# Fitting a minibinder to a polymerase beta nucleotidyltransferase domain

How does a small protein grip a surface where oily side chains sit among acidic ones? Covering nonpolar groups is favorable, but taking water away from a charged group is costly unless a new partner replaces it. That is the problem at this site on the polymerase beta nucleotidyltransferase domain-containing protein from Bacillota.

Target sequence: MEQAIISINEIKTKLFPIFENAPVYRAILFGSYAKGNPTNISDIDILIDSKGELLNIDFYGVLEDITTQLGKCVDLFEITELKNNSAMQSVIEQEGIVLYDRQR

Starting minibinder, 89 residues: NNNERVYLTLDIRRGDEVITLPLAGRANPDRQAAALRQAIKRLFGTRDTIELEVRQDGDTYIYDFTVRGVRYTAYLRPSEEKRYDPLLQ

A model of the two together, with the target as the first chain:
């Protein structure tokens, strides 16, 4: 069954209540969706900053919520995974798109 | 007190084989099942939908599920240790 490519604005809209109700302070889209060249089988790559409040049970809960809401495969990363990963850090700095920012 | 950190032990069993994982999160039973589905998918390397049958024995949650035709039972119980694997990676 073919999956439609979801727009960045639709991703923002659908994920807002999920991030609002979790200890997620900032979420950044990267990868093919952020570059503007996704395919209908591309994963959606998302980095979140939880300031250490999103523990492993809760991390998988957020991943489940996002996956269910978007109906697509999602690669979810927490900001501590950027430690000693200069390639991923560079990609996010160059092409990351802010999906959510709590500002506080 | 749903904001309070809780520490749990997850035992996934198939006969004599067991995987034991220290976990941490917030107290919320409804979200525990959702989180467990994603953790199982990652641990077993599957994208299949995981159906969980949930029951409780005291303060232990017991989940029965099937992956690729094999039946497993997972036990999620309070831990005496404040320890966890960060992301099961």
């Amino acid at each position: 069954m073919e999956q439609a490519i979801i727009s960045i604005n639709e991703i923002k809209t659908k994920l807002f209540p999920i991030f609002e109700n979790a200890p997620v302070y900032r979420a950044i889209l990267f990868g093919s969706y952020a570059k503007g060249n996704p395919t209908n089988i591309s994963d959606i790559d998302i980095l979140i900053d939880s300031k250490g409040e999103l523990l492993n049970i809760d991390f998988y809960g957020v991943l489940e919520d996002i996956t269910t809401q978007l109906g697509k495969c999602v690669d979810l990363f927490e900001i501590t995974e950027l430690k000693n990963n200069s390639a991923m850090q560079s990609v996010i700095e160059q092409e990351g798109i802010v999906l959510y920012d709590r500002q506080r | 007190n749903n904001n309070e950190r809780v520490y749990l032990t997850l035992d996934i069993r198939r006969g004599d084989e067991v995987i034991t994982l220290p976990l941490a999160g917030r107290a919320n039973p409804d979200r525990q099942a959702a989180a467990l589905r994603q953790a199982i998918k990652r641990l077993f390397g599957t994208r299949d939908t995981i159906e969980l049958e949930v029951r409780q024995d005291g303060d232990t949650y017991i989940y029965d599920f099937t992956v690729r035709g094999v039946r497993y039972t997972a036990y999620l119980r309070p831990s005496e240790e404040k320890r966890y694997d960060p992301l099961l990676q």

Every structure and outcome here is computed, so the labels reflect predictions rather than measured affinities.

Each step makes one binder substitution in the parent sequence, meaning the best design so far, and is judged against it. The starting design cannot be placed reliably on the target, so its residues have no dependable contacts, and explanations for any design in that state are tentative.

## The binder's loops, helix and second strand

Step 1. Binder L87 lies in the loop near the chain's end. What is the verdict on L87->I?

Prediction: Neutral, so the parent sequence stays. Moving the side chain's branch point preserves its size and oiliness, and the placement remains uncertain.

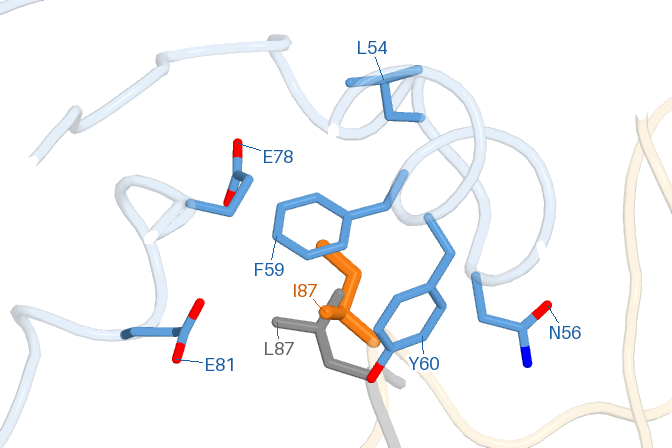
L87->I, with the old side chain gray, the new one orange, and target residues including N56, F59 and Y60 blue. Each close-up shows one of several predicted models, with close polar atoms joined by dashes; some don't hold up in repeat predictions, and the text doesn't count them.

Step 2. R42 is on the binder's first helix. Does R42->H improve, impair or maintain binding?

Prediction: Likely maintains. A shorter, mostly uncharged polar side chain seems tolerated, but it settles no pose and is not kept.

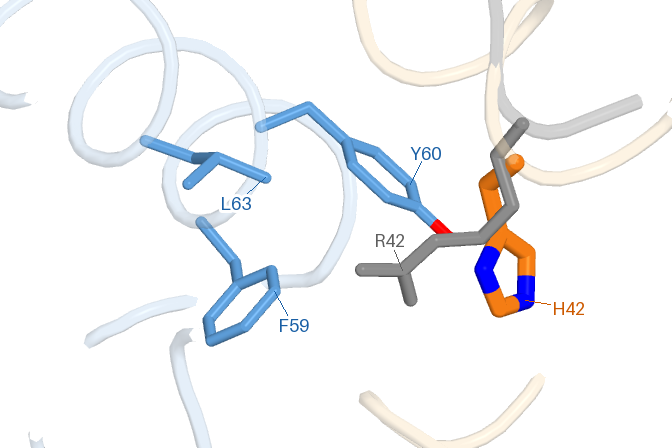
R42->H with target F59, Y60 and L63.

Step 3. A24 sits in the binder's second strand. Is binding stronger or weaker with A24->E?

Prediction: Weaker. The pose stays unresolved, though an added negative charge may be unwelcome against an acidic site.

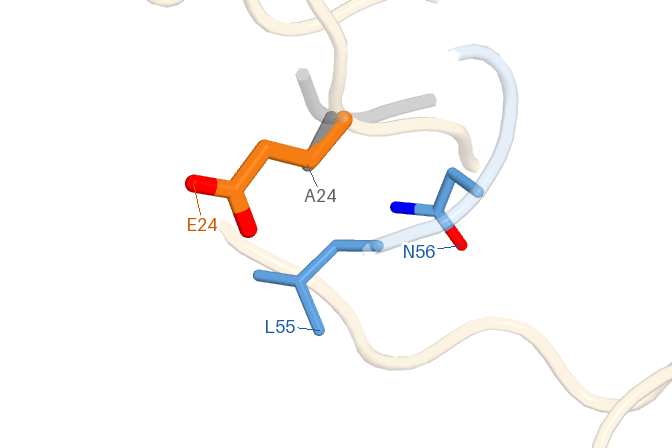
A24->E with target L55 and N56.

Step 4. How should we judge R31->H, in the binder's helix?

Prediction: Neutral, and arginine stays. A full positive charge here appears dispensable in this still unplaced design.

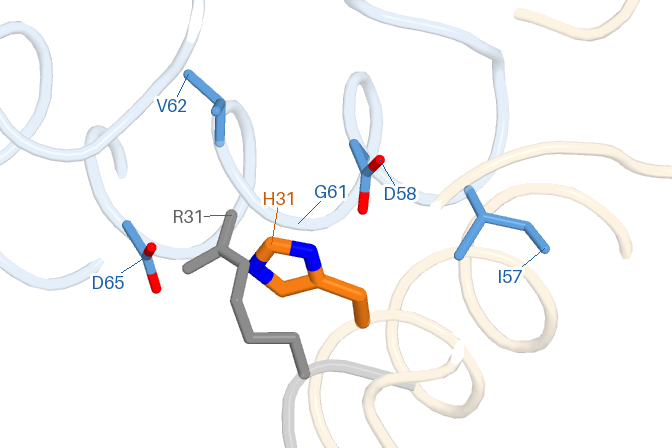
R31->H with target residues including D58, G61 and D65.

Step 5. R37->V puts a short, branched hydrocarbon on the same helix. Would you expect binding to improve, suffer or hold?

Prediction: Likely holds. No dependable contacts emerge, and the parent sequence is unchanged.

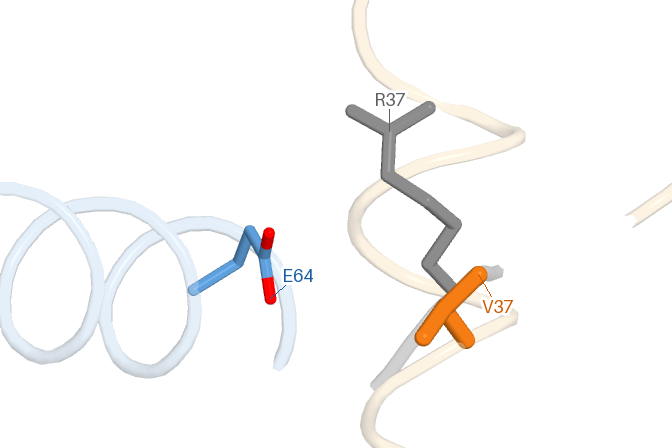
R37->V with target E64.

Step 6. R42->Y exchanges a charge on the helix for a large aromatic ring. Stronger or weaker?

Prediction: Weaker. Histidine is tolerated here, so lost charge alone is a poor explanation. Tyrosine's larger rigid ring may fit badly, though no reliable pose confirms it.

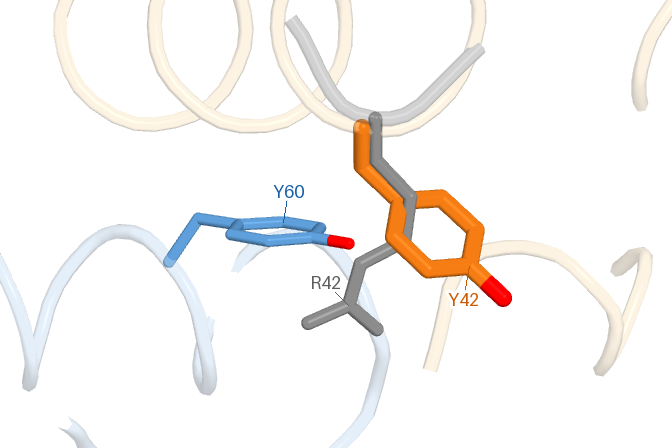
R42->Y with target Y60, the old binder overlaid on the new pose.

Step 7. A35 gives the binder's helix only a methyl group. What is the verdict on A35->L?

Prediction: Detrimental. Leucine generally suits helices, so crowding is a more plausible guess than a disrupted helix.

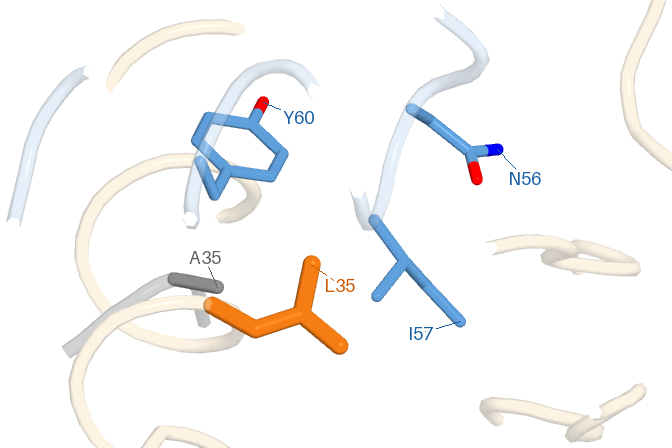
A35->L with target N56, I57 and Y60, the old binder overlaid on the new pose.

Step 8. A24->G removes a side chain from the second strand. Does that improve, impair or maintain binding?

Prediction: Likely impairs. Contacts remain unknown, but glycine's flexibility may make the strand harder to hold in shape.

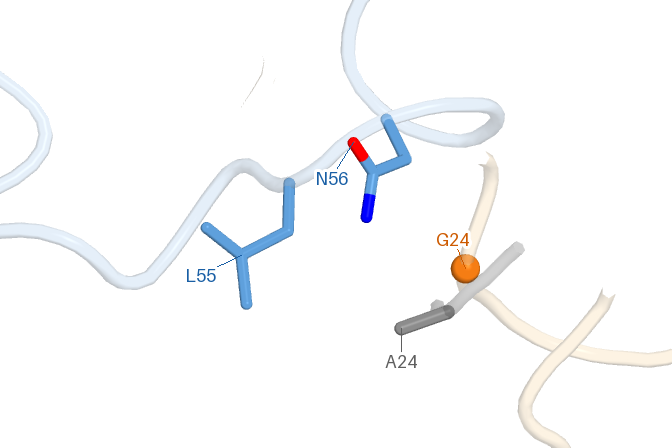
A24->G with target L55 and N56.

Step 9. R47->E reverses a charge in the loop after the binder's helix. Which word fits its binding, stronger or weaker?

Prediction: Weaker. Repulsion from the target's acidic groups is a reasonable inference, although the placement is unsettled.

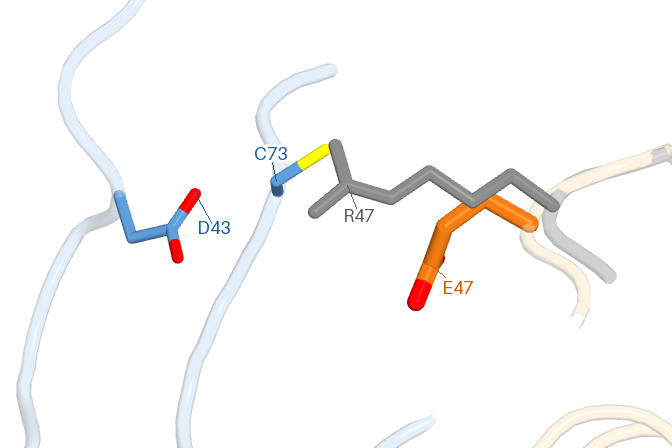
R47->E with target D43 and C73.

Step 10. Back on the helix, what is your call on R37->H?

Prediction: Neutral, so it is not adopted. Arginine, valine and histidine fare alike, suggesting that little depends on this side chain in the starting design.

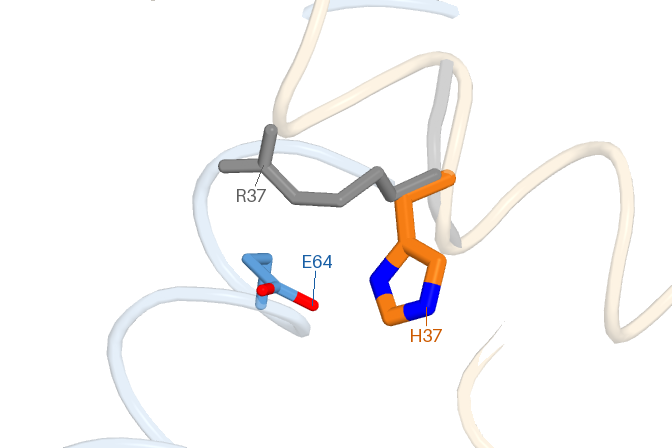
R37->H with target E64.

Step 11. Q38->R replaces a neutral amide on the helix with a longer, positive group. Will binding improve, decline or hold?

Prediction: Likely declines. Positive charge is not automatically useful against an acidic target, and glutamine's length or hydrogen-bonding pattern may matter more.

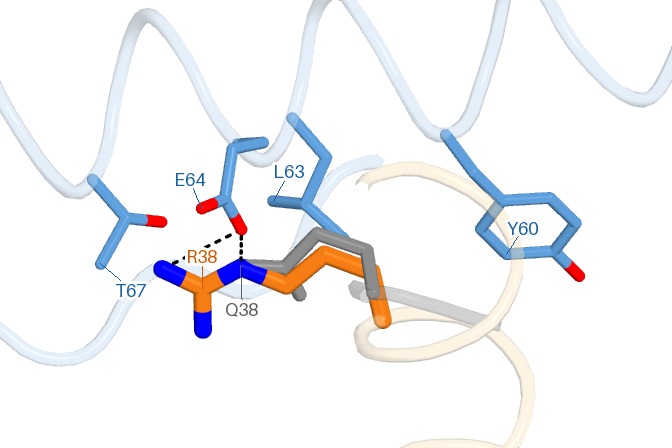
Q38->R with target Y60, L63, E64 and T67.

Step 12. Is binding stronger or weaker with the loop substitution R47->H?

Prediction: Neither; about equal, and arginine remains. Set beside glutamate, this suggests that gaining a negative charge costs more than losing a positive one.

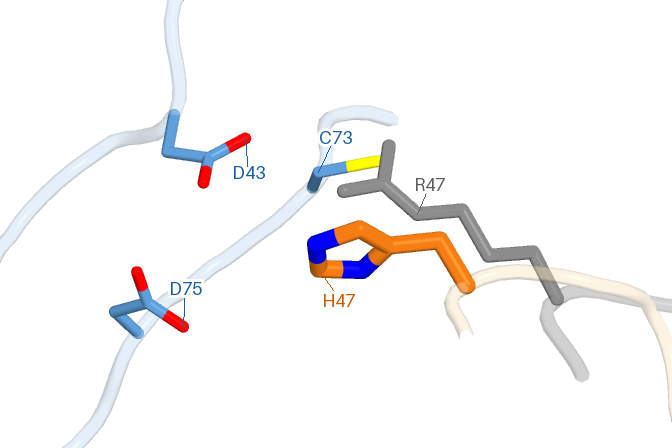
R47->H with target D43, C73 and D75.

Step 13. At the same loop position, what is the verdict on R47->W?

Prediction: Detrimental. The bulky, largely nonpolar indole may suit this loop less well than arginine or histidine, but there are no trustworthy contacts to check.

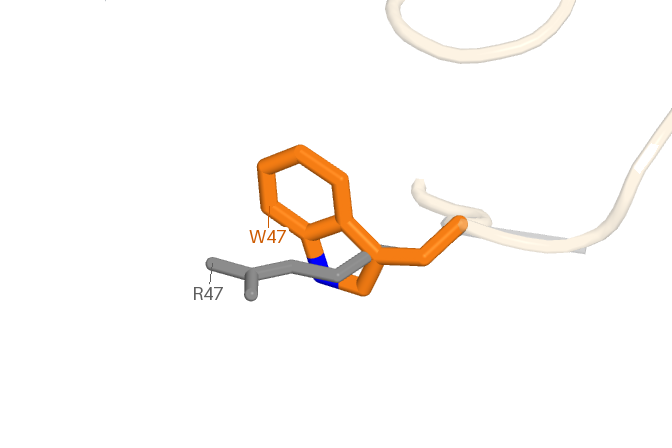
R47->W, the old binder overlaid on the new pose, with no target residue near enough to draw.

Step 14. R31->D puts a short acid on the helix. Does it improve, impair or maintain binding?

Prediction: Likely impairs. Since histidine is tolerated, the cause may be the negative charge or aspartate's poor fit to helices. The pose is still uncertain.

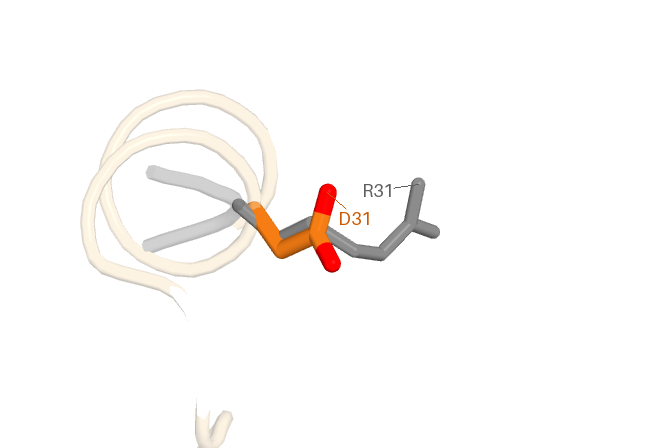
R31->D, the old binder overlaid on the new pose, with no target residue in drawing range.

## Along the second strand

Step 15. Binder R26, a long, charged strand residue, has no assignable contacts. Is binding stronger or weaker with R26->S?

Prediction: Stronger, and this variant becomes the parent sequence. The binder now takes a well-defined position, with a backbone hydrogen bond linking S26 to target D58. Arginine might look like the natural partner for that acid, but a small side chain probably lets the strand approach more closely.

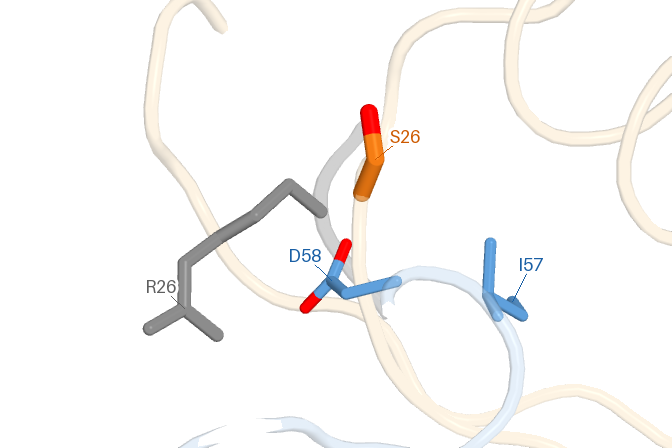
R26->S with target I57 and D58, the old binder overlaid on the new pose.

Step 16. Given that bond between S26 and target D58, how do you judge S26->I?

Prediction: Detrimental, so serine stays. The bond to D58 survives, but binder R5 loses its hydrogen bond to the backbone of target E53, and binder Q32 no longer rests against target I57. With both arginine and isoleucine trailing serine, bulk here may disturb how the surrounding surface seats.

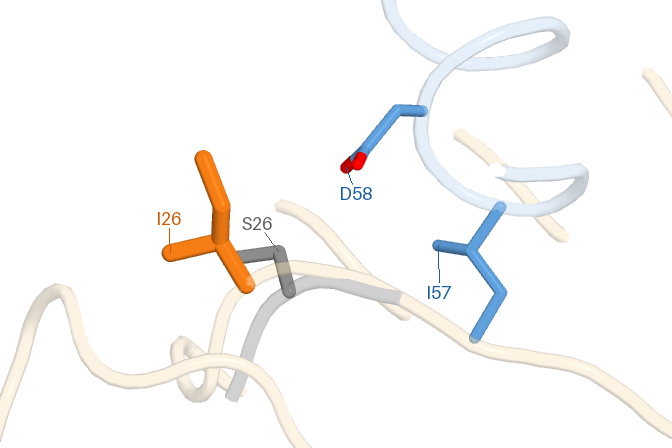
S26->I with target I57 and D58.

Step 17. On the same strand, L23 nestles against target N56 and I57. Would L23->F improve, impair or maintain binding?

Prediction: Likely impairs, and severely. The variant can no longer be placed with confidence, so leucine is retained. The broad, rigid ring probably overfills a space that accommodates leucine.

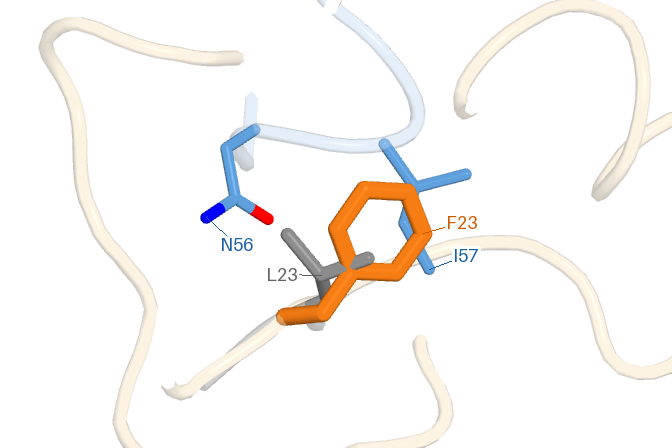
L23->F with target N56 and I57, the variant overlaid on the earlier design's pose.

## The target's helix and the loop before it

Step 18. A39, on the binder's helix, touches target Y60. Stronger or weaker with A39->I?

Prediction: Much stronger, and the substitution joins S26 in the parent sequence. I39 still meets Y60, and its larger hydrocarbon probably covers more of the ring. Binder R42 also gains a hydrogen bond to Y60, while binder R37 trades its salt bridge with target E64 for a packing contact. Better seating around the tyrosine seems to outweigh the lost charge pair.

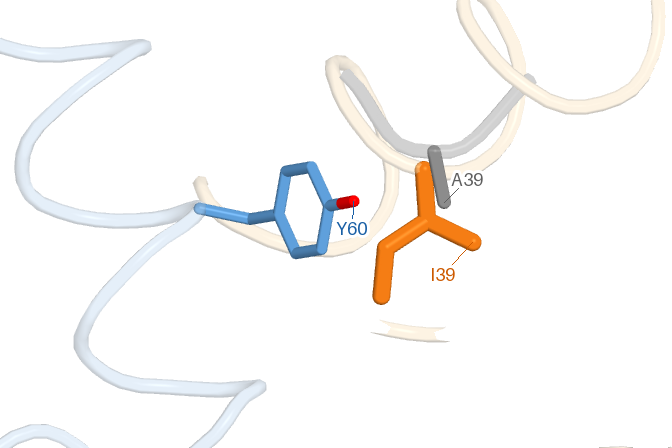
A39->I with target Y60.

Step 19. Binder A24 lies against target L55, has a backbone hydrogen bond with target N56, and pairs backbone to backbone with target I57. What is the verdict on A24->F?

Prediction: Beneficial, and it is carried forward. F24 keeps both hydrogen bonds but gives up the L55 contact. Nearby, binder R5 also leaves target L55, while target N56 loses its backbone hydrogen bond with binder P22 and its packing with binder L23.

Hydrogen bonds appear farther away: binder Q38 to target T67, binder R47 to the backbone of target I41, and a backbone bond between binder L88 and target Y60. The ring's own contacts do not explain the gain. Phenylalanine may support the strand's shape better than alanine, glutamate or glycine, or it may shift how the whole binder sits.

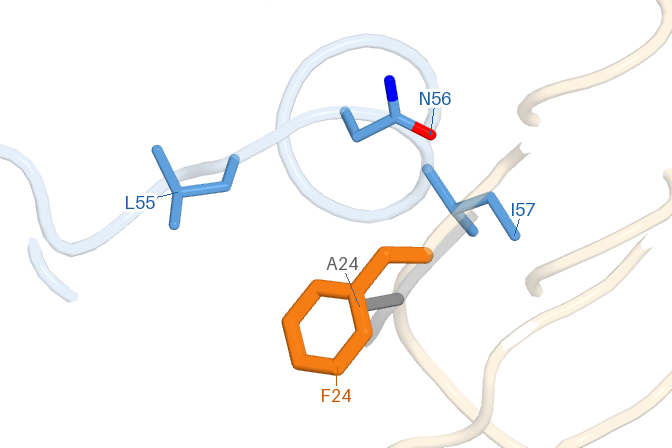
A24->F with target L55, N56 and I57.

## The assembled interface

The best design overall combines A24->F, R26->S and A39->I. It has a confidently modelled interface and is predicted to bind far better than the start.

Final sequence: NNNERVYLTLDIRRGDEVITLPLFGSANPDRQAAALRQIIKRLFGTRDTIELEVRQDGDTYIYDFTVRGVRYTAYLRPSEEKRYDPLLQ

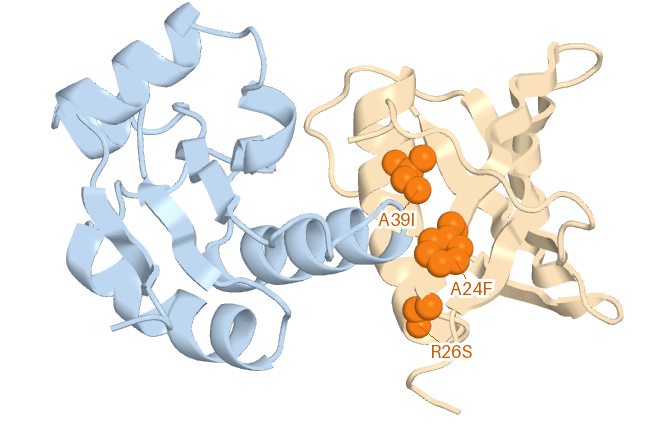
The whole final complex, with the target pale blue, the binder pale orange and the side chains that differ from the start as orange spheres.

## What this target wants from a binder

The predictions favor a strand that makes backbone hydrogen bonds along target N56, I57 and D58. Among the residues compared, that strand does best with leucine at binder position 23, phenylalanine at 24 and a small serine at 26.

They also favor surrounding target Y60. Binder I39 supplies a branched nonpolar side chain, joined by the small A35, the polar Q38 and R42, and the tail residues L88 and Q89. The amide of Q38 also hydrogen-bonds to target E64 and T67.

Around these contacts, binder R5, R31 and R47 form modelled salt bridges with target D58, D65 and D43, respectively. Histidine is tolerated at 31 and 47 in the starting design, so the case for avoiding acids there is firmer than the case for requiring arginine.

The predictions disfavor arginine or isoleucine at binder position 26 and, above all, phenylalanine at 23. They also weigh against glutamate or glycine at 24, leucine at 35, arginine at 38, tyrosine at 42 and tryptophan at 47, although those comparisons come from designs with no settled pose. Size is best chosen position by position: the predictions reward added nonpolar bulk at 24 and 39, and prefer small side chains at 26 and 35.